# Binding the tyrosine loop of a putative alkaline shock protein

A tyrosine sits in a loop of our target, the putative alkaline shock protein from unclassified Candidatus Arthromitus, offering a ring for packing and a hydroxyl for hydrogen bonding. A lysine follows three residues later, just before a helix.

Target sequence: MLHVKTSSGNVYYSEELIKNIVTLATMECNAVVGLANRNFREDNNNLSSGVKINLTEDKSKLNIHVFVIIKYGIKISIIANDIIHLIKDSIERFLELYINSIVVNVRGIRYEN

The starting minibinder, 85 residues long: GSFRAKVSKSEAEAIENEEPINQEIEDEDGIIWVIVDVEKDEDGNIILFLFEKDDTSKTKPVYAMKATVVGEDDDEVELKLELIN

The two are predicted to dock like this:
Amino acid sequence: MLHVKTSSGNVYYSEELIKNIVTLATMECNAVVGLANRNFREDNNNLSSGVKINLTEDKSKLNIHVFVIIKYGIKISIIANDIIHLIKDSIERFLELYINSIVVNVRGIRYEN
Amino acid sequence: GSFRAKVSKSEAEAIENEEPINQEIEDEDGIIWVIVDVEKDEDGNIILFLFEKDDTSKTKPVYAMKATVVGEDDDEVELKLELIN
């Protein structure tokens, strides 16, 4: 449970809910093959394992780290910017949470040729 | 971890201009690396994102490495690449 400070008091969020929203938003990016855990293992049964979240010290804003595997051939910075915008739009629209940071960590590249 | 690689002057210029997508470099042990992106950090350092070419897996780990010029002659530039966690 994340314990968030708001102007109206304290609100509790399920970490699983937030991680699932982040995961779905990340997977909307066509260049994303999947999410990877922090140890570079693809987990097809639990995609949210590639998301780490925490609050700022004052508990008012969310920090998000996503760990991804992407397709070869597209500049990583372009893909990362797309993922960041997708996550930001989803979190701010659905949860009315403020985001402090989103970090996209590219753990691997799918290179099939 | 860290390694050194020698690149041509045109390859070094492409790296400085952030244009070396799909450029290959060879380290001092003969391992071939593929550059997939270049960025500059907040201090202006060149950061390369690379994977090892000859790994047979479909999904190759990507490493972020800081590149520093450590030597240059008439034909080539020598880079030192240092892993950034």
């Amino acid at each position: 449970m994340l314990h968030v400070k708001t102007s109206s008091g304290n609100v509790y969020y399920s970490e699983e809910l937030i991680k699932n929203i982040v995961t779905l938003a990340t997977m909307e990016c066509n260049a994303v093959v999947g999410l990877a855990n922090r140890n570079f293992r693809e987990d097809n049964n639990n995609l949210s394992s590639g998301v780490k979240i925490n609050l700022t010290e004052d508990k008012s804003k969310l920090n998000i780290h996503v760990f991804v595997i992407i397709k070869y051939g597209i500049k990583i910075s372009i893909i990362a910017n797309d993922i960041i915008h997708l996550i930001k739009d989803s979190i701010e629209r659905f949860l009315e949470l403020y985001i402090n940071s989103i970090v996209v960590n590219v753990r691997g590249i799918r290179y099939e040729n | 971890g860290s390694f050194r690689a020698k690149v041509s002057k045109s390859e070094a210029e492409a790296i400085e201009n952030e244009e070396p997508i799909n450029q290959e470099i060879e380290d001092e042990d003969g391992i071939i690396w593929v550059i997939v992106d270049v960025e500059k950090d907040e201090d202006g350092n060149i950061i390369l994102f690379l994977f090892e070419k000859d790994d047979t897996s479909k999904t190759k780990p990507v490493y972020a490495m800081k590149a520093t010029v450590v030597g240059e002659d008439d034909d080539e530039v020598e880079l030192k690449l240092e892993l950034i966690n």

All structures and outcomes here come from computing and assessing models of the complex, and none is measured. Each variant makes a few swaps in the template, meaning the best binder so far.

## The binder's third strand and the entry to its fifth

The first variant, D37->V, K58->D and T59->D, is computed to be unfavorable. It takes an acid off strand 3 and adds two where a loop enters strand 5. Neither it nor the starting design docks reliably, so contacts cannot explain the difference.

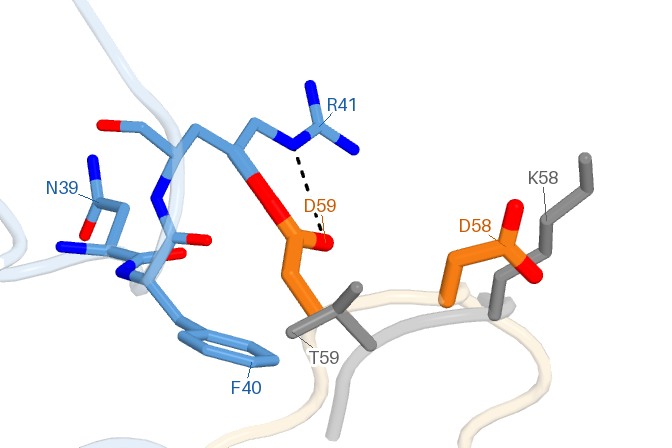
T59->D and K58->D near target N39, F40 and R41, with the old binder laid onto the new pose, old side chains gray, new ones orange and target residues blue. Throughout, dashed lines are the polar contacts of just the one model drawn; the description keeps to bonds found in a majority of the models.

With V34->I, D37->A, E39->K and K58->L, the modelled interaction gets weaker. Strand 3 becomes more positive and the loop loses a charge, but the binder's placement remains uncertain.

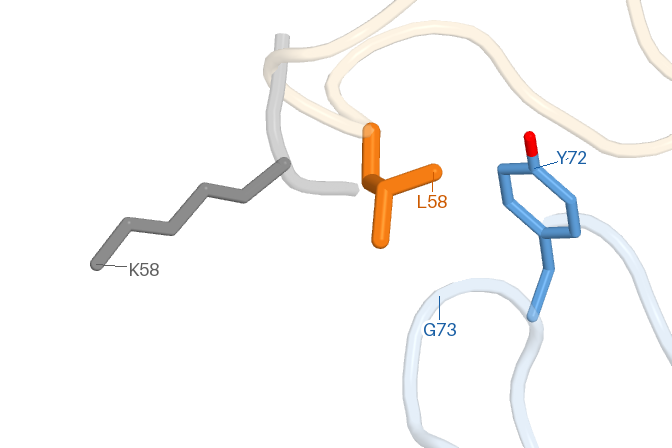
K58->L near target Y72 and G73, with the old binder laid onto the new pose.

Combining N22->G in strand 2 with V34->A and D37->P in strand 3 is predicted to impair binding. Proline lacks the amide hydrogen used in strand pairing, though there is no dependable complex in which to check its effect.

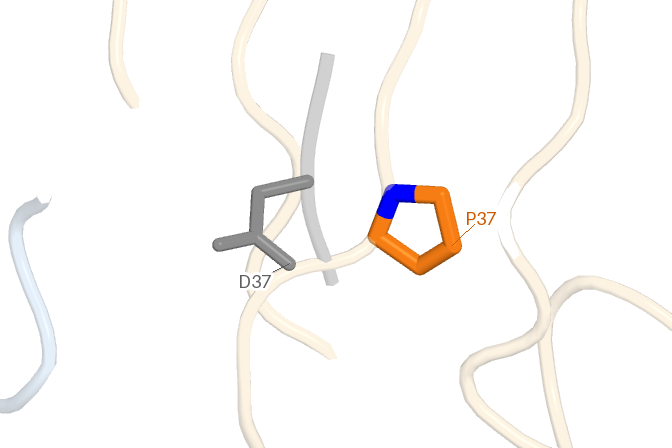
D37->P, with the old binder laid onto the new pose and no target residue close enough to draw.

The variant carrying N22->H, V36->W, F51->W and K60->G is predicted to bind more weakly. Strands 3 and 4 each gain a bulky indole and strand 5 loses a side chain, without a definite binding mode emerging.

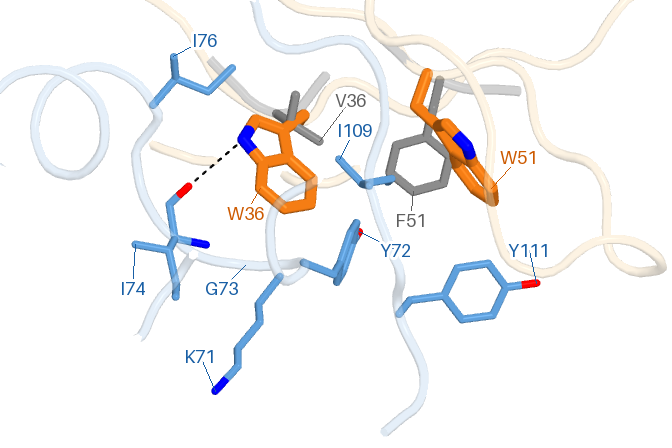
V36->W and F51->W near target Y72, I76, I109 and Y111.

V34->W with T59->A is computed to be unfavorable. Enlarging a side chain on strand 3 while trimming one on strand 5 leaves the docking unresolved.

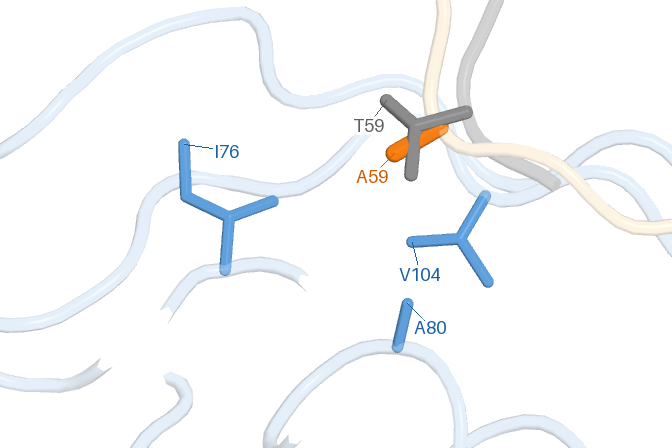
T59->A near target I76, A80 and V104, with the old binder laid onto the new pose.

D37->L and K60->M together are predicted to impair binding. Both trade a charge for a hydrophobic chain, again with no trustworthy contacts to interpret. The starting design is still the template.

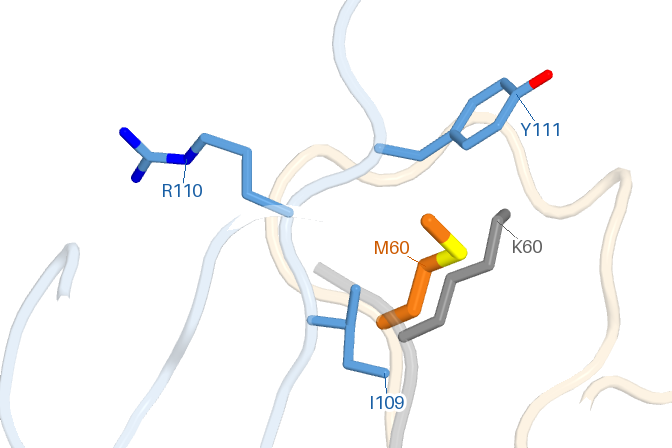
K60->M beside target I109, R110 and Y111.

With N22->G, D37->S, K58->E and T59->I, the binder is predicted to bind far more tightly, and this variant becomes the template. A well-defined complex now appears. The backbone of binder G22 hydrogen-bonds to target Y72, while S37 rests against target I76 and hydrogen-bonds to its backbone. Binder I59 meets target F40 and I69, natural partners for a branched hydrocarbon. Binder E58 lies against target R110 and makes a main-chain hydrogen bond with Y111, despite the like charge of target E112 nearby.

No swap can take sole credit. Serine plausibly suits position 37 because it is small and offers a hydroxyl, which the valine, alanine, proline and leucine tried there lack.

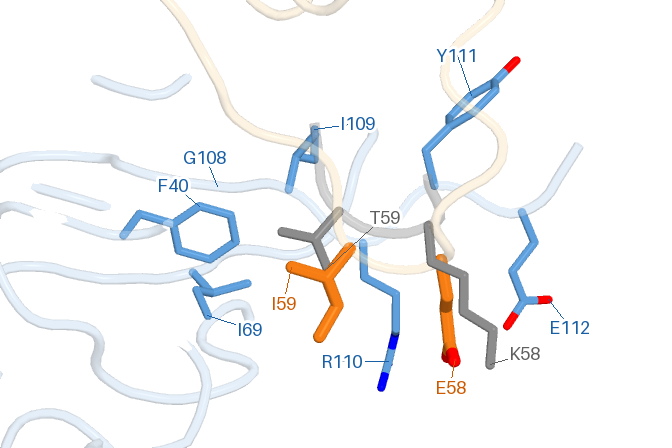
T59->I and K58->E among target F40, I69, R110, Y111 and E112.

## The binder's fourth and sixth strands

E52->D with E78->V is computed to be favorable, and both swaps are kept. Neither position, on strands 4 and 6 respectively, touches the target consistently before or after. Elsewhere, binder K60 gains a hydrogen bond to target N113. The effect may be indirect, perhaps through valine's preference for strands.

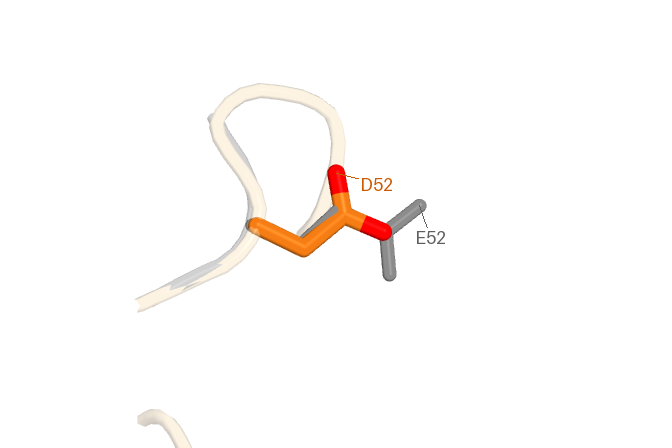
E52->D, with no target residue close enough to draw.

## The target's lysine and strand edge

On making E18->T, E58->D and V62->W, the modelled interaction gets much weaker. In the template, binder E18 forms a salt bridge with target K75, and E58 contacts target R110 and Y111. Binder V62 fits against target V106, G108 and I109 while pairing its backbone with R107. The variant no longer docks reliably. Threonine cannot keep the salt bridge, and tryptophan may crowd the paired strands.

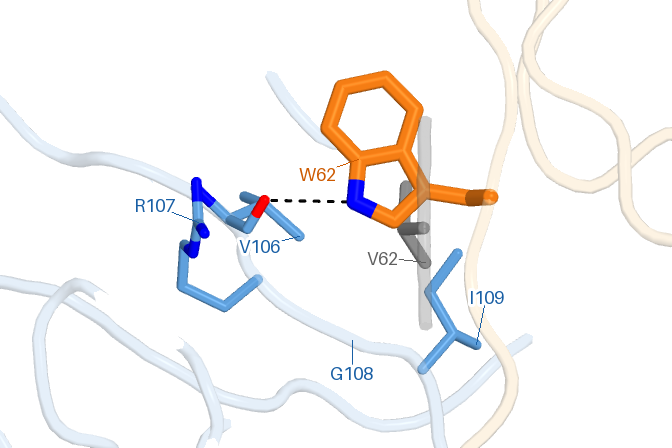
V62->W beside target V106, R107, G108 and I109.

E18->N, S37->A, F51->I and I59->R are predicted to impair binding severely. They remove the charge facing target K75, the hydroxyl by I76 and the ring lying against target Y72, I109 and Y111. Arginine also brings a charge where binder I59 meets target F40, I69 and R110. Any of these could explain why the pose becomes uncertain.

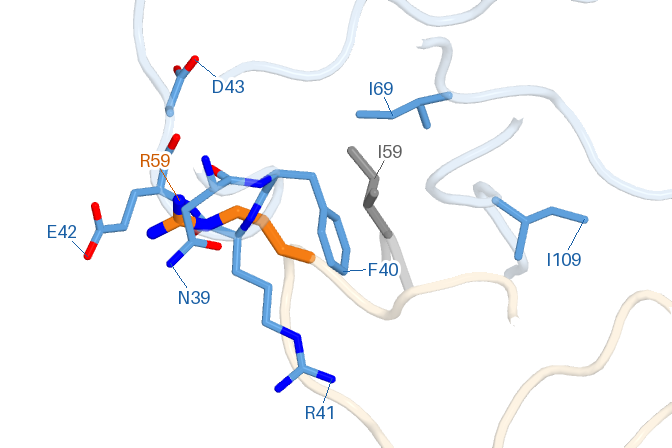
I59->R laid onto the earlier pose, near target F40, R41, I69 and I109.

The set V36->Q, E39->Y, F51->V and V62->E is computed to be highly unfavorable, and no convincing complex remains. Binder V36, F51 and V62 all touch target I109 in the template, so polar or smaller replacements probably leave it poorly covered. Binder E39 forms a salt bridge with target K75 and hydrogen-bonds to the S77 side chain and the I76 and S77 backbone. A carboxylate suits the exposed amides at the start of a helix, a role tyrosine is unlikely to fill.

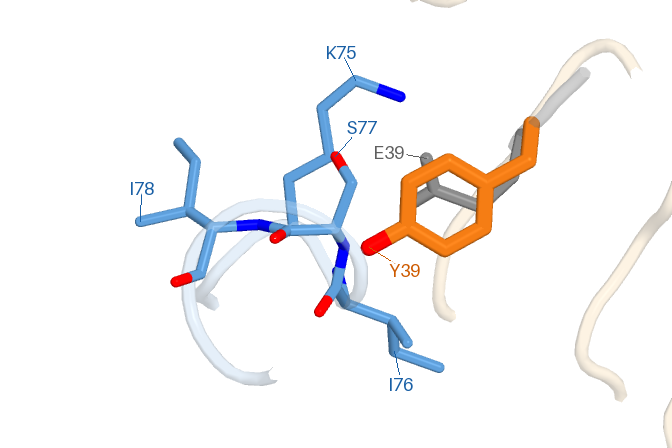
E39->Y laid onto the earlier pose, beside target K75, I76, S77 and I78.

## Around the target's tyrosine loop

The variant with I15->H and F51->V is predicted to bind far more weakly. Position 15, in the binder's helix, makes no lasting target contact either way. Where F51 reaches target Y72, I109 and Y111, valine only grazes I109. Binder V36 now touches Y72, but the hydrogen bonds from G22 to target Y72 and from K60 to target N113 disappear. The missing ring is the likelier cause, although histidine could also disturb the fold.

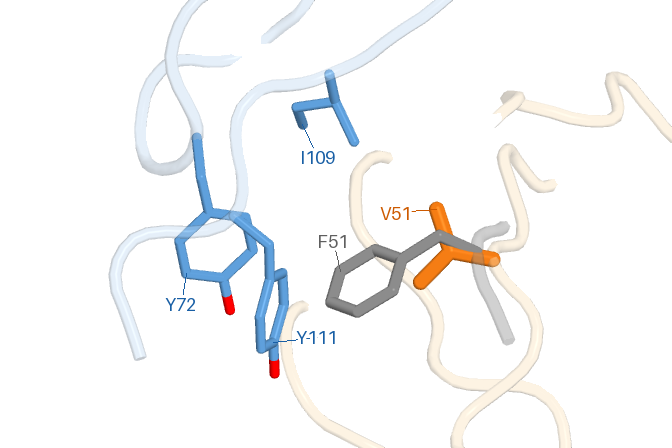
F51->V among target Y72, I109 and Y111.

P20->G, E82->T and I84->L are predicted to improve binding, and all enter the template. These sites, two in loops and position 82 on strand 6, have no persistent target contact before or after. Binder E58 even loses its main-chain bond with target Y111, and K60 its bond to target N113, so the contacts do not explain the gain. Glycine might relax the loop leading to binder I21 and G22, which meet target Y72.

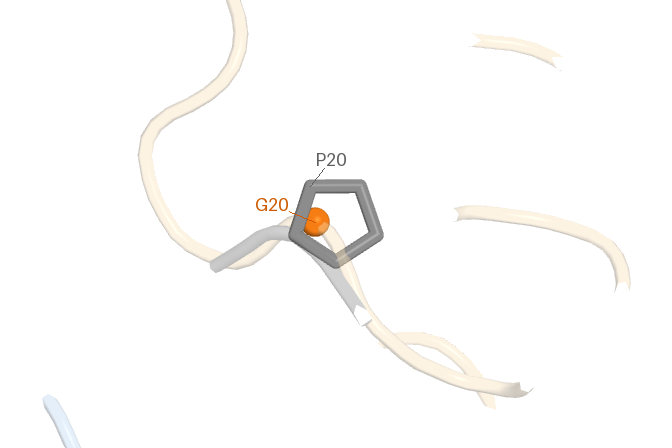
P20->G, with no target residue near enough to show.

## The binder's glutamates and hydrophobic face

E18->I, E39->A, S57->V and E58->L are computed to be strongly unfavorable, and the binder loses its defined placement. In the template, S57 has no stable target partner and E58 sits near the like charge of target E112. Any relief from neutralizing E58 is probably outweighed by losing both salt bridges to target K75 and the hydrogen bonds of binder E39.

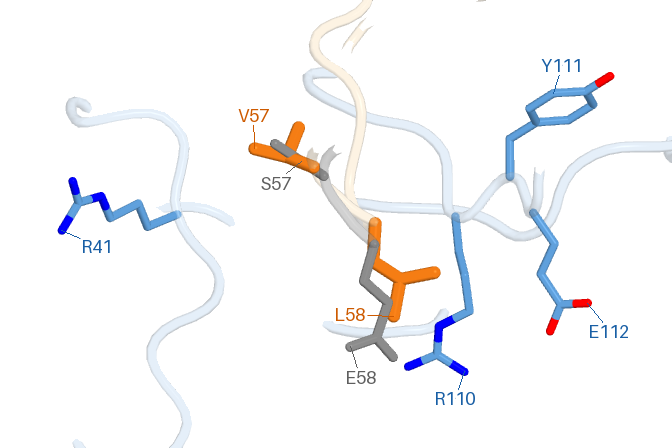
E58->L and S57->V near target R41, R110, Y111 and E112.

With F51->L, I59->L and V62->R, the modelled interaction gets far weaker and the docking becomes unreliable. The leucines stay hydrophobic but change the shapes offered to the target's tyrosines and to its F40 and I69. Arginine puts a long, charged chain where valine fits against target V106, G108 and I109. These effects cannot be separated.

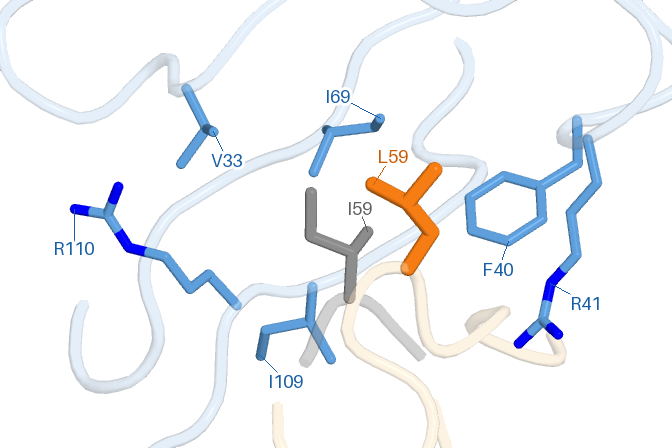
I59->L laid onto the earlier pose, near target F40, I69 and I109.

E18->D with V36->P is predicted to impair binding greatly. Aspartate keeps the salt bridge to target K75, and proline keeps contact with I109 while adding Y72. Binder E58 regains its bond with target Y111, and I59 touches target R110. However, binder I21 leaves target Y72 and G73, and G22 loses its hydrogen bond to Y72. Proline may distort strand 3 and shift that segment, though the shorter acid could also tug on the loop.

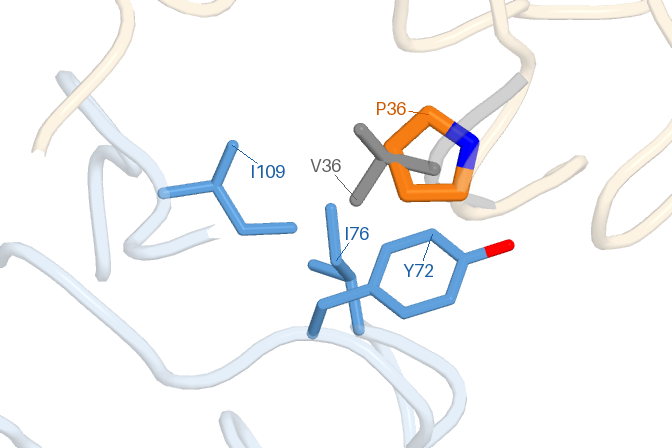
V36->P near target Y72, I76 and I109.

## The whole interface

The best design is the template completed by P20->G, E82->T and I84->L, which also carries N22->G, D37->S, E52->D, K58->E, T59->I and E78->V. It is predicted to bind far more tightly than the start, with a confidently modelled interface.

Final sequence: GSFRAKVSKSEAEAIENEEGIGQEIEDEDGIIWVIVSVEKDEDGNIILFLFDKDDTSEIKPVYAMKATVVGEDDDEVVLKLTLLN

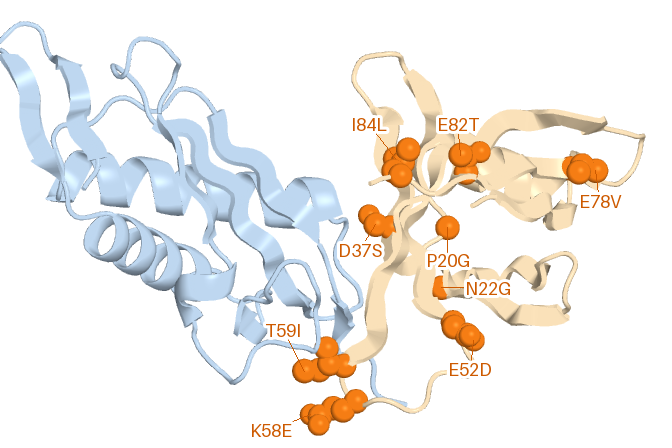
The final complex, with the target pale blue, the binder pale orange and side chains that differ from the start as orange spheres.

The predictions favor a binder that pairs with the target's strand, through the backbones of K60 and V62 opposite target I109 and R107. Around that pairing they favor well-fitted hydrophobic side chains: valines at binder 36 and 62 over target I109, phenylalanine at 51 against target Y72 and Y111, and isoleucine at 59 against target F40 and I69. On the polar side, they favor glutamates at binder 18 and 39 for target K75 and the start of the helix, with serine at 37 beside target I76. Binder I21 and G22 hold the tyrosine loop.

Because the swaps come in groups, each preference is an inference. The models argue against shrinking binder F51, adding bulk or charge at 62, placing proline in strand 3, or removing the acids that face target K75.